Engineer: Here are the two sequences we discuss, with residues numbered sequentially along each chain, so antibody positions may differ from standard schemes.
Target, a bacterial Holliday junction resolvase: MNPQKNKGDKAEREVAALLSELTGKTVRRKLGAGRTDDTGDIEGIPNFAIQVADWKDKSAACLQKPIEAEDQRENLGVDHAATFVRFRGGRYRVVLTPEQFIRLVNG
Starting binder, a nanobody: QVQLQESGGGLVQPGGSLRLSCAASGSVSSIRSVGWYRQPPGKQREWVATIISGGRTYYADSVKGRFAISRDNAKNTVYLQMNDLKPEDTAVYYCNASLKHDSSWGQGTQVTVSS

Backbone model:
């Protein structure tokens, strides 16, 4: 099996579990091929496209993945996008571009 | 696995132009986006531009209107056209290919803008 795919799948499961606990609702990984129409990694948070990243290079992930999430937001037809980046110890930070942040403030 | 090779760097005078290339090989169909980054002397690497697999492009404010990112799918190559170059554009330029769960970097190409 591909170790990087396994790492990414684990991170997605971790974020889905975290968000399920925090919201008290069912949040799960998106199922399917995922390659035809990129709409993010997580379902169950209304009006959000959510991406999960566990790259070795955390700085690049924080810079590039939120841009991909913006495309996912448009493909999904929702108002907001957010990226969960995994740091050491399974700690997640939610990364937004300034534009994505302001959209939340104004929404 | 995706491998990237940058090329096209060099020495150019202020106001000049260069086109950088980022040639991809390997599992190229899995690339979700390609980003250009640059590392000025003695500074941290900074984001420059990104092209998404669907073709949409994004730029850092410092390069908007001067730089253009584009893609040739037949050659599996992403380009960065750099116009109206300034001394502050001097840096090693890197491309990064984003996969769903990983990324890949090239080795970098030097751009020097000097009188």
């Amino acid at each position: 099996m591909n170790p990087q795919k396994n790492k990414g799948d684990k991170a997605e499961r971790e974020v889905a579990a975290l968000l399920s606990e925090l919201t008290g609702k069912t949040v799960r990984r998106k199922l399917g091929a995922g390659r035809t129409d990129d709409t993010g990694d997580i379902e169950g948070i209304p009006n959000f496209a959510i991406q999960v990243a566990d790259w070795k290079d955390k700085s690049a992930a924080c810079l590039q993945k939120p841009i991909e999430a913006e495309d996912q937001r448009e493909n999904l037809g929702v108002d907001h996008a957010a990226t969960f980046v995994r740091f050491r110890g399974g700690r997640y930070r939610v990364v937004l571009t300034p534009e994505q942040f302001i959209r939340l403030v104004n929404g | 696995q995706v491998q990237l090779q940058e090329s096209g760097g060099g020495l150019v005078q202020p106001g000049g132009s260069l086109r950088l290339s980022c040639a991809a090989s390997g599992s190229v169909s899995s690339i979700r986006s390609v980003g250009w980054y640059r590392q000025p002397p003695g500074k941290q690497r900074e984001w420059v531009a990104t092209i998404i697999s669907g073709g949409r492009t994004y730029y850092a404010d410092s390069v908007k209107g001067r730089f253009a990112i584009s893609r040739d799918n037949a050659k599996n190559t992403v380009y960065l056209q750099m116009n109206d170059l300034k001394p502050e554009d001097t840096a090693v330029y890197y491309c990064n290919a984003s996969l769903k769960h990983d990324s890949s970097w090239g080795q970098g190409t030097q751009v020097t803008v000097s009188s």
Where does the nanobody sit, and what holds it there?

Analyst: It sits mainly on a target helix running through Q64, K65, I67, E68, D71 and E74, a surface rich in acids but with a greasy spot at I67. Target loops add W55, D57, D38 and D41 at the edge. From the binder, CDR1 brings R32 and S33, CDR2 brings T50, I52, R56 and Y58, and CDR3 brings S98, K100, H101 and S103. Framework residues Y37, W47 and W105 also make contact. Everything here is computed, not measured: a model predicts each structure, and each mutation's effect comes from comparing the model's interface scores. Whether any of these sequences really binds is unknown.

Engineer: The first trial is S33N, in CDR1. What does S33 do in the parent sequence?

Analyst: S33 hydrogen-bonds to the target's Q64 and E68 and rests against E68. With N33, the binder is predicted to bind much more weakly, so the parent sequence stays. N33 keeps a hydrogen bond to Q64 but loses the one to E68. The binder's R32 picks up a salt bridge with E68, yet that doesn't rescue the result. Asparagine is polar too, so its larger size is the likelier problem.

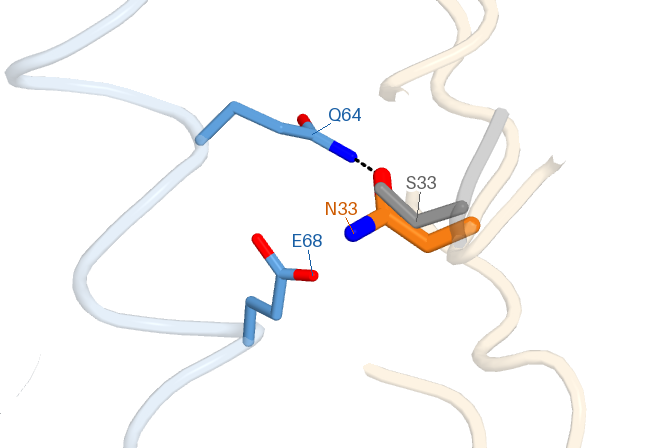
Close-up of S33N, with the old side chain in gray, the new one in orange and the target's Q64 and E68 in blue. In every panel, a dashed line is a polar contact in that particular model; a bond that most other predictions lack is treated as absent in the text.

Engineer: Next is G35T, also in CDR1. G35 has no side chain and only grazes the target's Q64. What does threonine do there?

Analyst: Predicted affinity is essentially unchanged, and the parent sequence is kept. T35 now rests against Q64, and the binder's R45 gains a salt bridge with the target's D57, but S33 loses its hydrogen bond to Q64. The gains and the loss may roughly cancel.

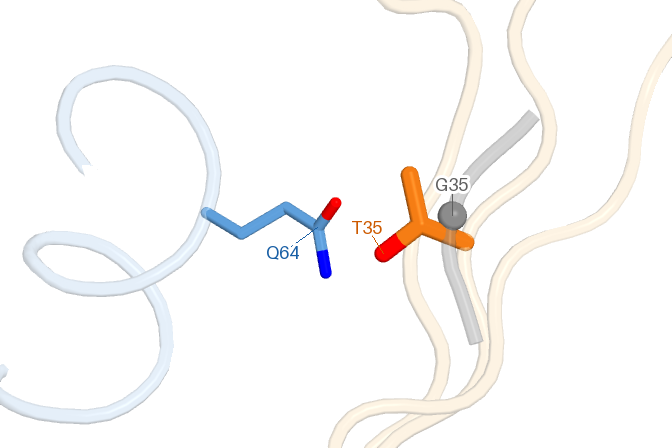
Close-up of G35T beside the target's Q64.

Engineer: The same glycine is then changed to a longer polar residue, G35Q. How does that compare with the parent sequence?

Analyst: Predicted affinity is lower, so G35 remains. Q35 does lie against the target's Q64, but S33 again loses its hydrogen bond to that residue, and the binder's Y37 no longer packs on L63 or Q64. A side chain this long probably crowds its neighbors, whereas threonine is small enough to be tolerated.

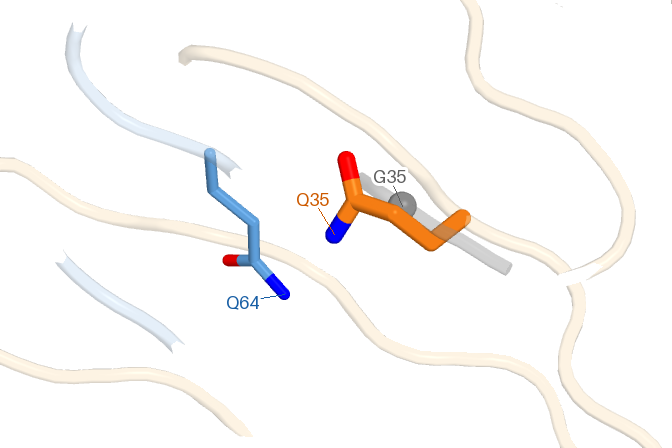
Close-up of G35Q beside the target's Q64.

Engineer: Back to S33, with its hydrogen bonds to Q64 and E68. This trial is S33F, which swaps a small polar side chain for a large aromatic one.

Analyst: The binder is predicted to bind far more weakly, and S33 stays. The model doesn't settle on a reliable placement for this variant, so there are no new contacts to interpret. Phenylalanine is both bulky and unable to hydrogen-bond through its side chain, and either trait could hurt here.

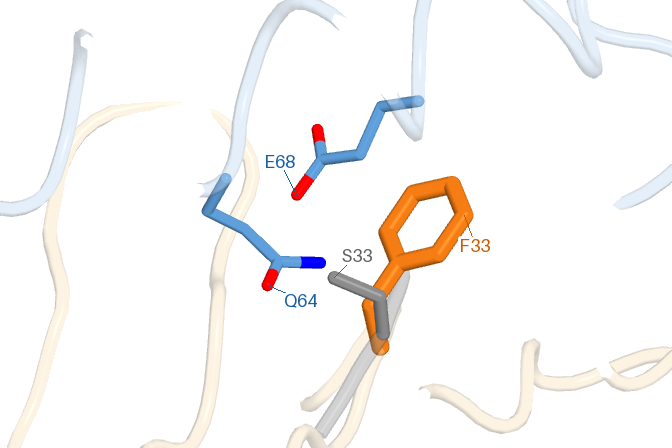
Close-up of S33F near the target's Q64 and E68.

Engineer: Now CDR3. N96 lightly touches the target's W55 and Q64, and the mutation is N96D, nearly the same shape but negatively charged.

Analyst: It's predicted to bind more weakly, so the parent sequence doesn't change. D96 keeps the same light touches. Elsewhere, R32 gains a hydrogen bond to the target's Q51 and S98 gains one to K65, while Y37 loses its packing on L63 and Q64, and I52 loses its packing on E68. The new charge, on a binder facing many target acids, may contribute.

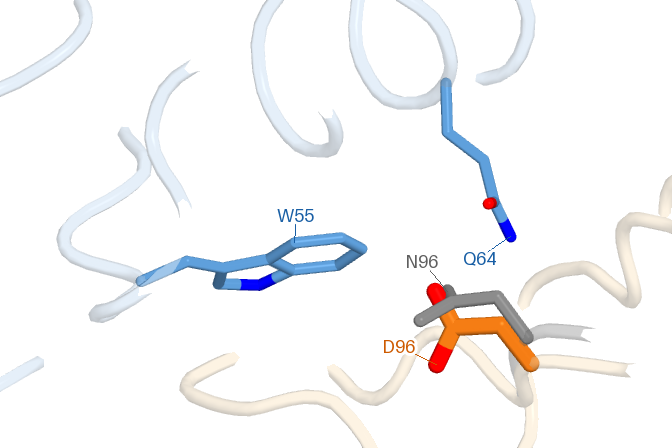
Close-up of N96D near the target's W55 and Q64.

Engineer: S33 comes up once more, this time as S33R. The target's E68 is right there, so a positive charge has a possible partner.

Analyst: Even so, predicted affinity is much lower, and serine is retained. Again the model gives no dependable placement, so whether R33 ever reaches E68 can't be read from it. Asparagine, phenylalanine and arginine differ in chemistry but are all larger than serine, which suggests that space is limited at this position.

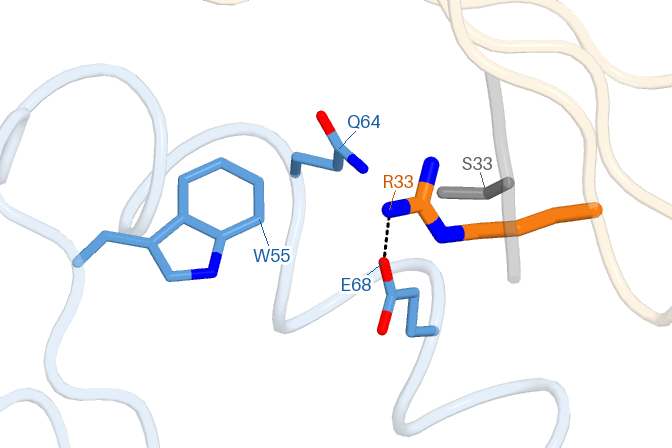
Close-up of S33R near the target's W55, Q64 and E68.

Engineer: The neighboring position is next, with R32Y. In the parent sequence, R32 forms a salt bridge with the target's D38 but also sits close to K65, which has the same charge. What happens when tyrosine replaces it?

Analyst: This variant is predicted to bind more tightly, and R32Y is carried forward into the parent sequence. Y32 packs on D38 and E68. The cost is the salt bridge to D38, along with one between the binder's K100 and the target's E12. A likely reason is that tyrosine removes the repulsion with K65 while offering a broad aromatic surface.

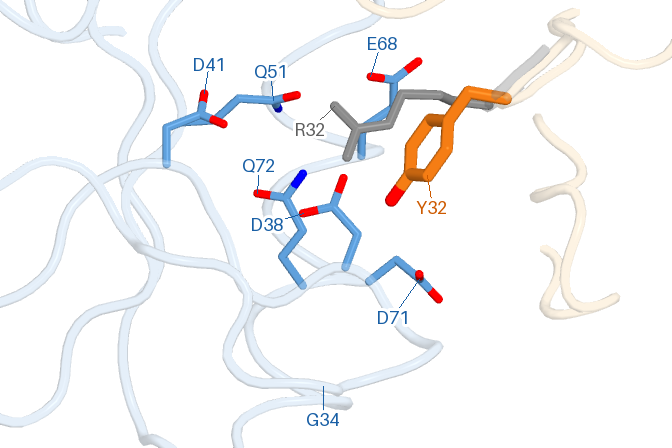
Close-up of R32Y with the target's G34, D38, D41, Q51, E68, D71 and Q72.

Engineer: With Y32 in place, the trial is V34P. V34 only brushes the target's Q64.

Analyst: Predicted affinity falls sharply, and V34 is kept. P34 has no steady contact with the target. S33 gains a backbone hydrogen bond to Q64, but Y37 loses its packing on L63, I52 loses E68, and R56 loses its hydrogen bond to the backbone of D71. Since V34 contributes little contact itself, the harm probably comes from proline's rigid ring disturbing the shape of the loop.

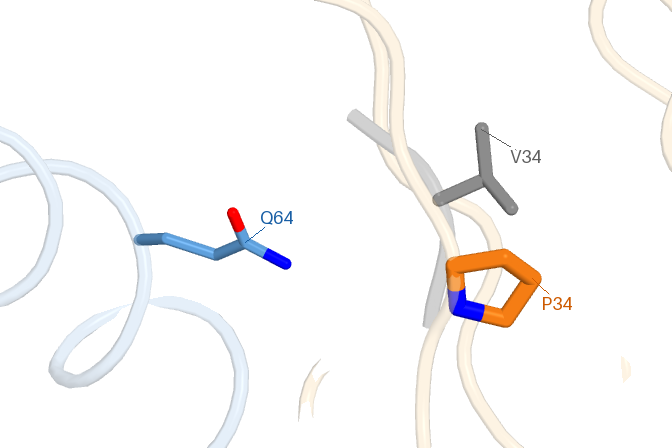
Close-up of V34P near the target's Q64.

Engineer: N96 returns as N96T. Here the light touches on W55 and Q64 are at stake, with no charge introduced.

Analyst: The variant is predicted to bind more weakly, so asparagine stays. T96 still grazes Q64 but no longer reaches W55, and no other contact changes. That small difference hardly explains the result. It does show that an added charge isn't the only thing that can hurt at this position.

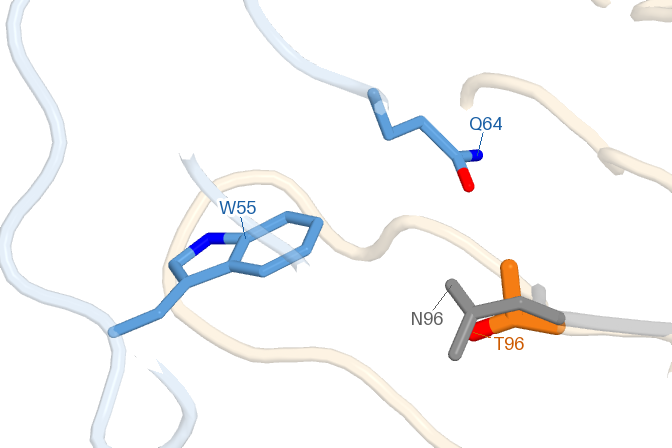
Close-up of N96T near the target's W55 and Q64.

Engineer: On to CDR2 with I52L, one greasy side chain for another of equal size. I52 packs on the target's E68 and D71.

Analyst: No real difference is predicted, and the parent sequence keeps I52. L52 holds both contacts and adds I67, while R45 gains a salt bridge with D57. Against that, Y32 loses its packing on E68, and R56 loses hydrogen bonds to N75 and to the backbone of D71. The similar size and greasiness of the two residues fit such an even result.

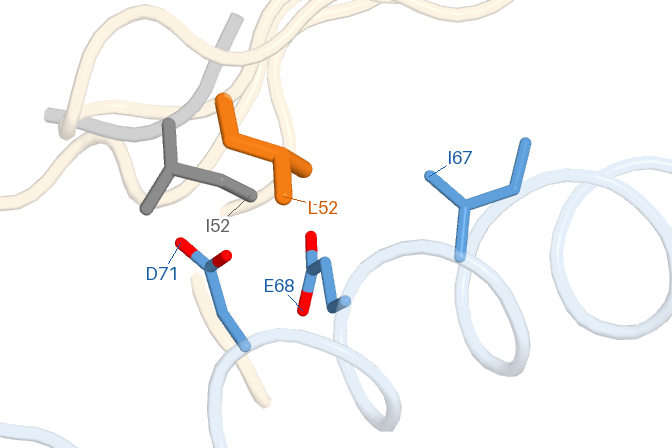
Close-up of I52L with the target's I67, E68 and D71.

Engineer: Y58H is also in CDR2. Y58 packs on the target's I67, E70 and D71, and hydrogen-bonds to D71 through both its side chain and its backbone.

Analyst: Predicted affinity is lower, and tyrosine remains. H58 keeps I67 and one hydrogen bond to D71 but gives up the rest. R56 also loses its packing on E74, and K100 loses a backbone hydrogen bond to W55. Histidine's smaller ring likely covers less of this surface.

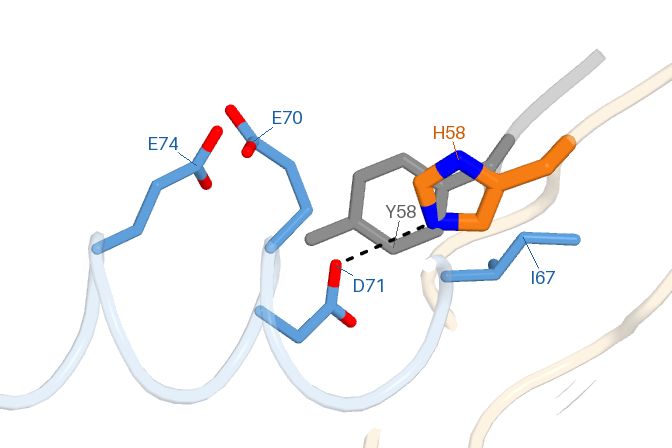
Close-up of Y58H with the target's I67, E70, D71 and E74.

Engineer: In CDR3, S103 packs on the target's W55. The mutation is S103N, a somewhat larger polar side chain.

Analyst: Here the binder is predicted to bind more tightly, so S103N joins R32Y in the parent sequence. N103 still packs on W55, and the binder's Y58 gains a hydrogen bond to the target's E74. The larger side chain may fill the space beside W55 better, though the contacts listed don't fully account for the gain.

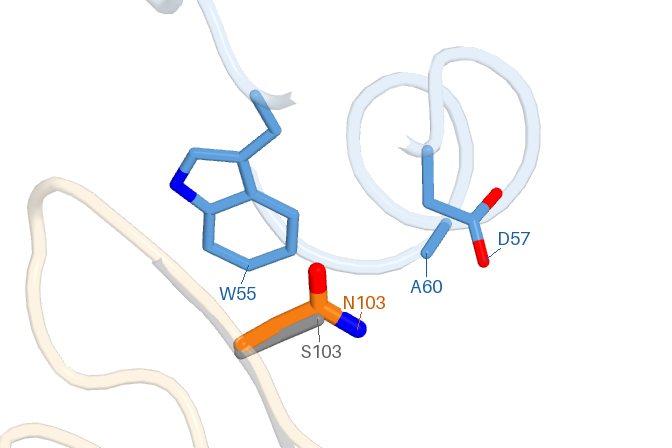
Close-up of S103N with the target's W55, D57 and A60.

Engineer: The same serine-to-asparagine swap is then tried at another CDR3 position, S98N. S98 packs on W55 and hydrogen-bonds to E68.

Analyst: This one is predicted to bind much more weakly, and S98 stays. The model finds no trustworthy placement, so the new contacts are unknown. The added bulk may not fit between W55 and E68.

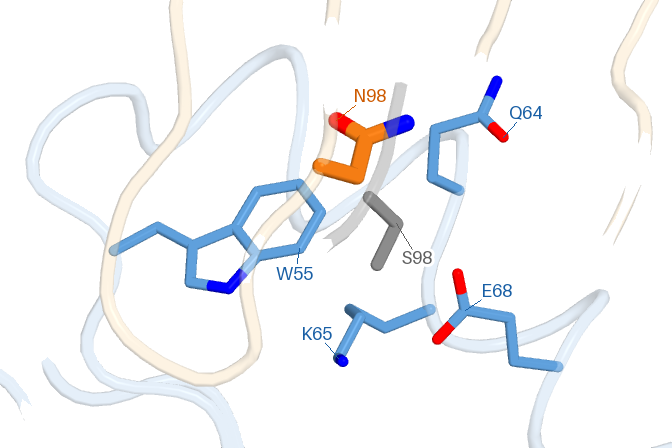
Close-up of S98N near the target's W55, Q64, K65 and E68.

Engineer: R56F removes a charged residue from CDR2. R56 has salt bridges to the target's D71 and E74, plus hydrogen bonds to N75 and to the backbone of D71.

Analyst: Predicted affinity drops, and the parent sequence keeps R56. F56 makes no steady contact with the target. W47 and I52 gain some greasy packing on L63 and I67, but Y32 loses its hydrogen bond to D71 and Y58 loses its bond to E74. Phenylalanine can't replace a positive charge that faces acids.

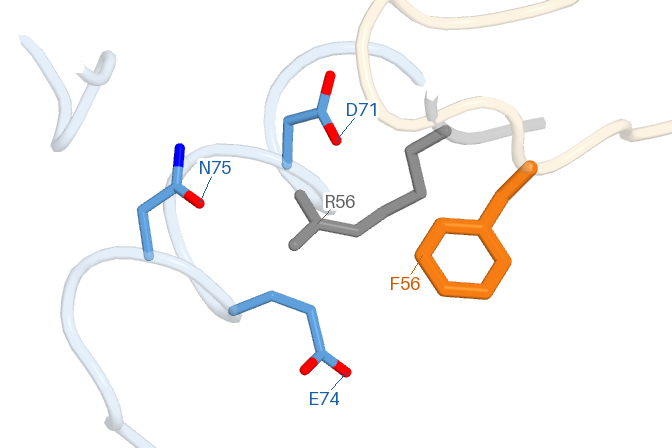
Close-up of R56F with the target's D71, E74 and N75.

Engineer: S98 is tested again, now as S98D. It's a small side chain, but a charged one, with both K65 and E68 of the target nearby.

Analyst: The result is a weaker predicted binder, and serine is retained. D98 packs on W55 and E68 and gains a salt bridge with K65, but it sits close to E68, which has the same charge, and the hydrogen bond there is gone. K100 also loses its salt bridge with D38. Repulsion from E68 probably offsets the attraction to K65.

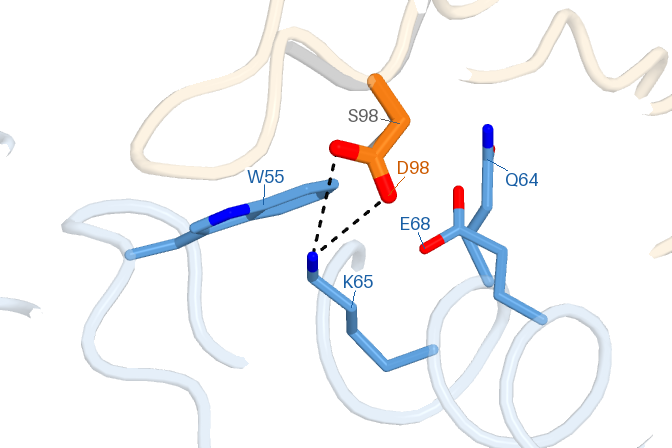
Close-up of S98D with the target's W55, Q64, K65 and E68.

Engineer: T50Q lengthens a CDR2 side chain that packs on the target's I67.

Analyst: Predicted affinity is much lower, so T50 stays. Q50 still packs on I67, and it adds packing on Q64 and a hydrogen bond to that residue's backbone. However, R56 loses its hydrogen bond to the backbone of D71, and Y58 loses E74. The longer side chain seems to earn its own contacts at its neighbors' expense.

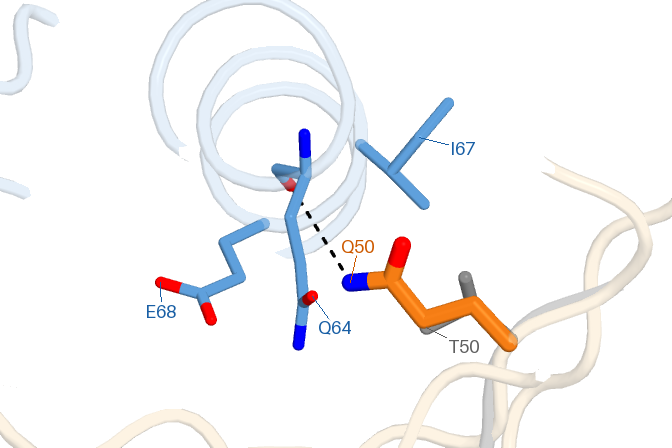
Close-up of T50Q with the target's Q64, I67 and E68.

Engineer: D102W puts a large aromatic residue in CDR3, where D102 packs on the target's Q4.

Analyst: It's predicted to bind more weakly, and D102 remains. W102 packs on Q4 and also N2, but the same R56 and Y58 hydrogen bonds disappear, as does K100's salt bridge with D38. Extra surface at this edge apparently doesn't make up for those losses.

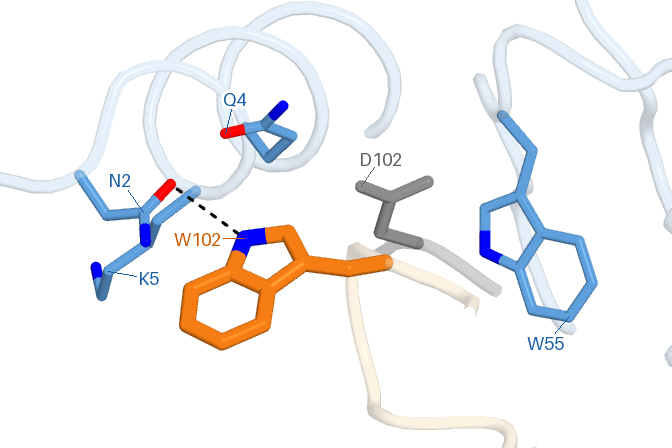
Close-up of D102W with the target's N2, Q4, K5 and W55.

Engineer: T50 is now trimmed instead of lengthened, with T50S. The contact in question is again I67.

Analyst: Trimming also lowers predicted affinity, and threonine is kept. S50 only skims I67, and the R56 and Y58 hydrogen bonds are lost here too. The missing methyl group probably leaves I67 less well covered.

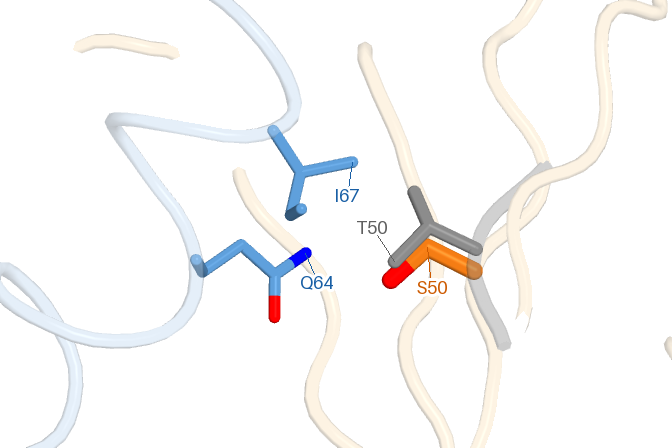
Close-up of T50S with the target's Q64 and I67.

Engineer: R56S replaces the arginine with a small polar residue. Does one that can still hydrogen-bond do the job?

Analyst: Not according to the model: the variant is predicted to bind more weakly, and R56 stays. S56 keeps a hydrogen bond to D71 but loses the salt bridges to D71 and E74 and the contact with N75. Y32 loses its contacts with E68 and D71, and K100 loses D38. Serine is too short and uncharged to replace arginine here.

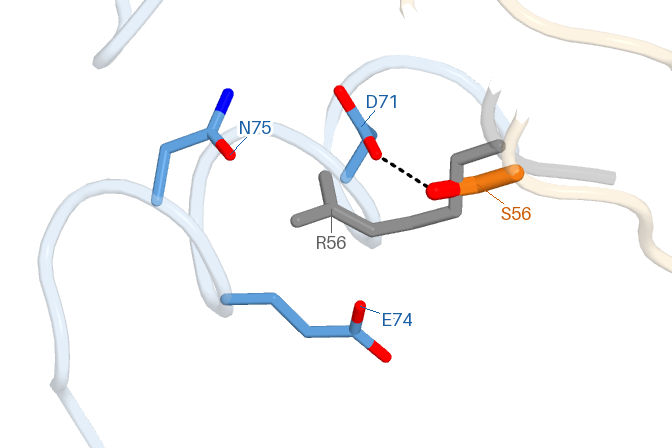
Close-up of R56S with the target's D71, E74 and N75.

Engineer: Which sequence is the overall best, and how does it compare with the start?

Analyst: It's the parent sequence as it now stands, the starting nanobody with R32Y and S103N. It's predicted to bind much more tightly than the start, though the model is only moderately confident in the interface.
Best binder: QVQLQESGGGLVQPGGSLRLSCAASGSVSSIYSVGWYRQPPGKQREWVATIISGGRTYYADSVKGRFAISRDNAKNTVYLQMNDLKPEDTAVYYCNASLKHDNSWGQGTQVTVSS

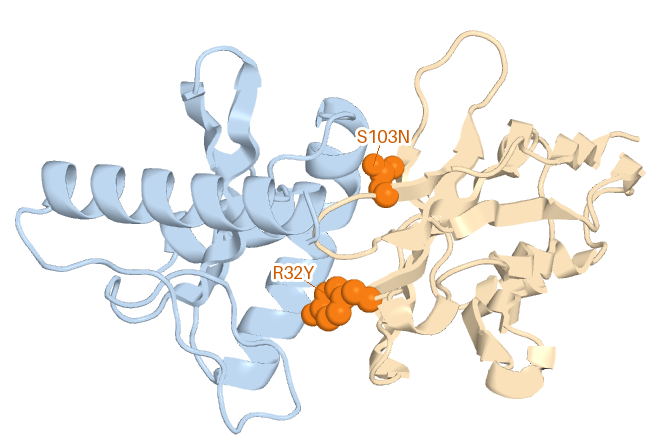
The whole final complex, with the target in pale blue, the binder in pale orange and the side chains that differ from the start as orange spheres.

Engineer: What does this target want from a binder?

Analyst: The predictions favor a positive charge facing the acids of the helix. R56 does this against D71 and E74, and neither an aromatic nor a small polar residue replaces it. K100 appears to play a similar role against D38 and D41, but no trial changes it directly. At position 32, an aromatic tyrosine is favored over arginine, which sits too near the target's K65.

Around I67, the predictions favor a snug fit. Threonine suits position 50 better than a shorter or longer side chain, tyrosine suits position 58 better than histidine, and isoleucine and leucine look interchangeable at position 52.

Near Q64 and E68, small residues are favored. Every larger replacement tried at S33 does badly, and S98 tolerates neither asparagine nor aspartate. Position 35 accepts threonine but not glutamine. Beside W55, asparagine is favored over serine at position 103, though the reason is less clear, as it is for the preference for asparagine at position 96.

What to avoid, then, is bulk where CDR1 meets Q64 and E68, proline at position 34, a negative charge close to E68, and extra contacts at the edge that cost R56 and Y58 their hydrogen bonds.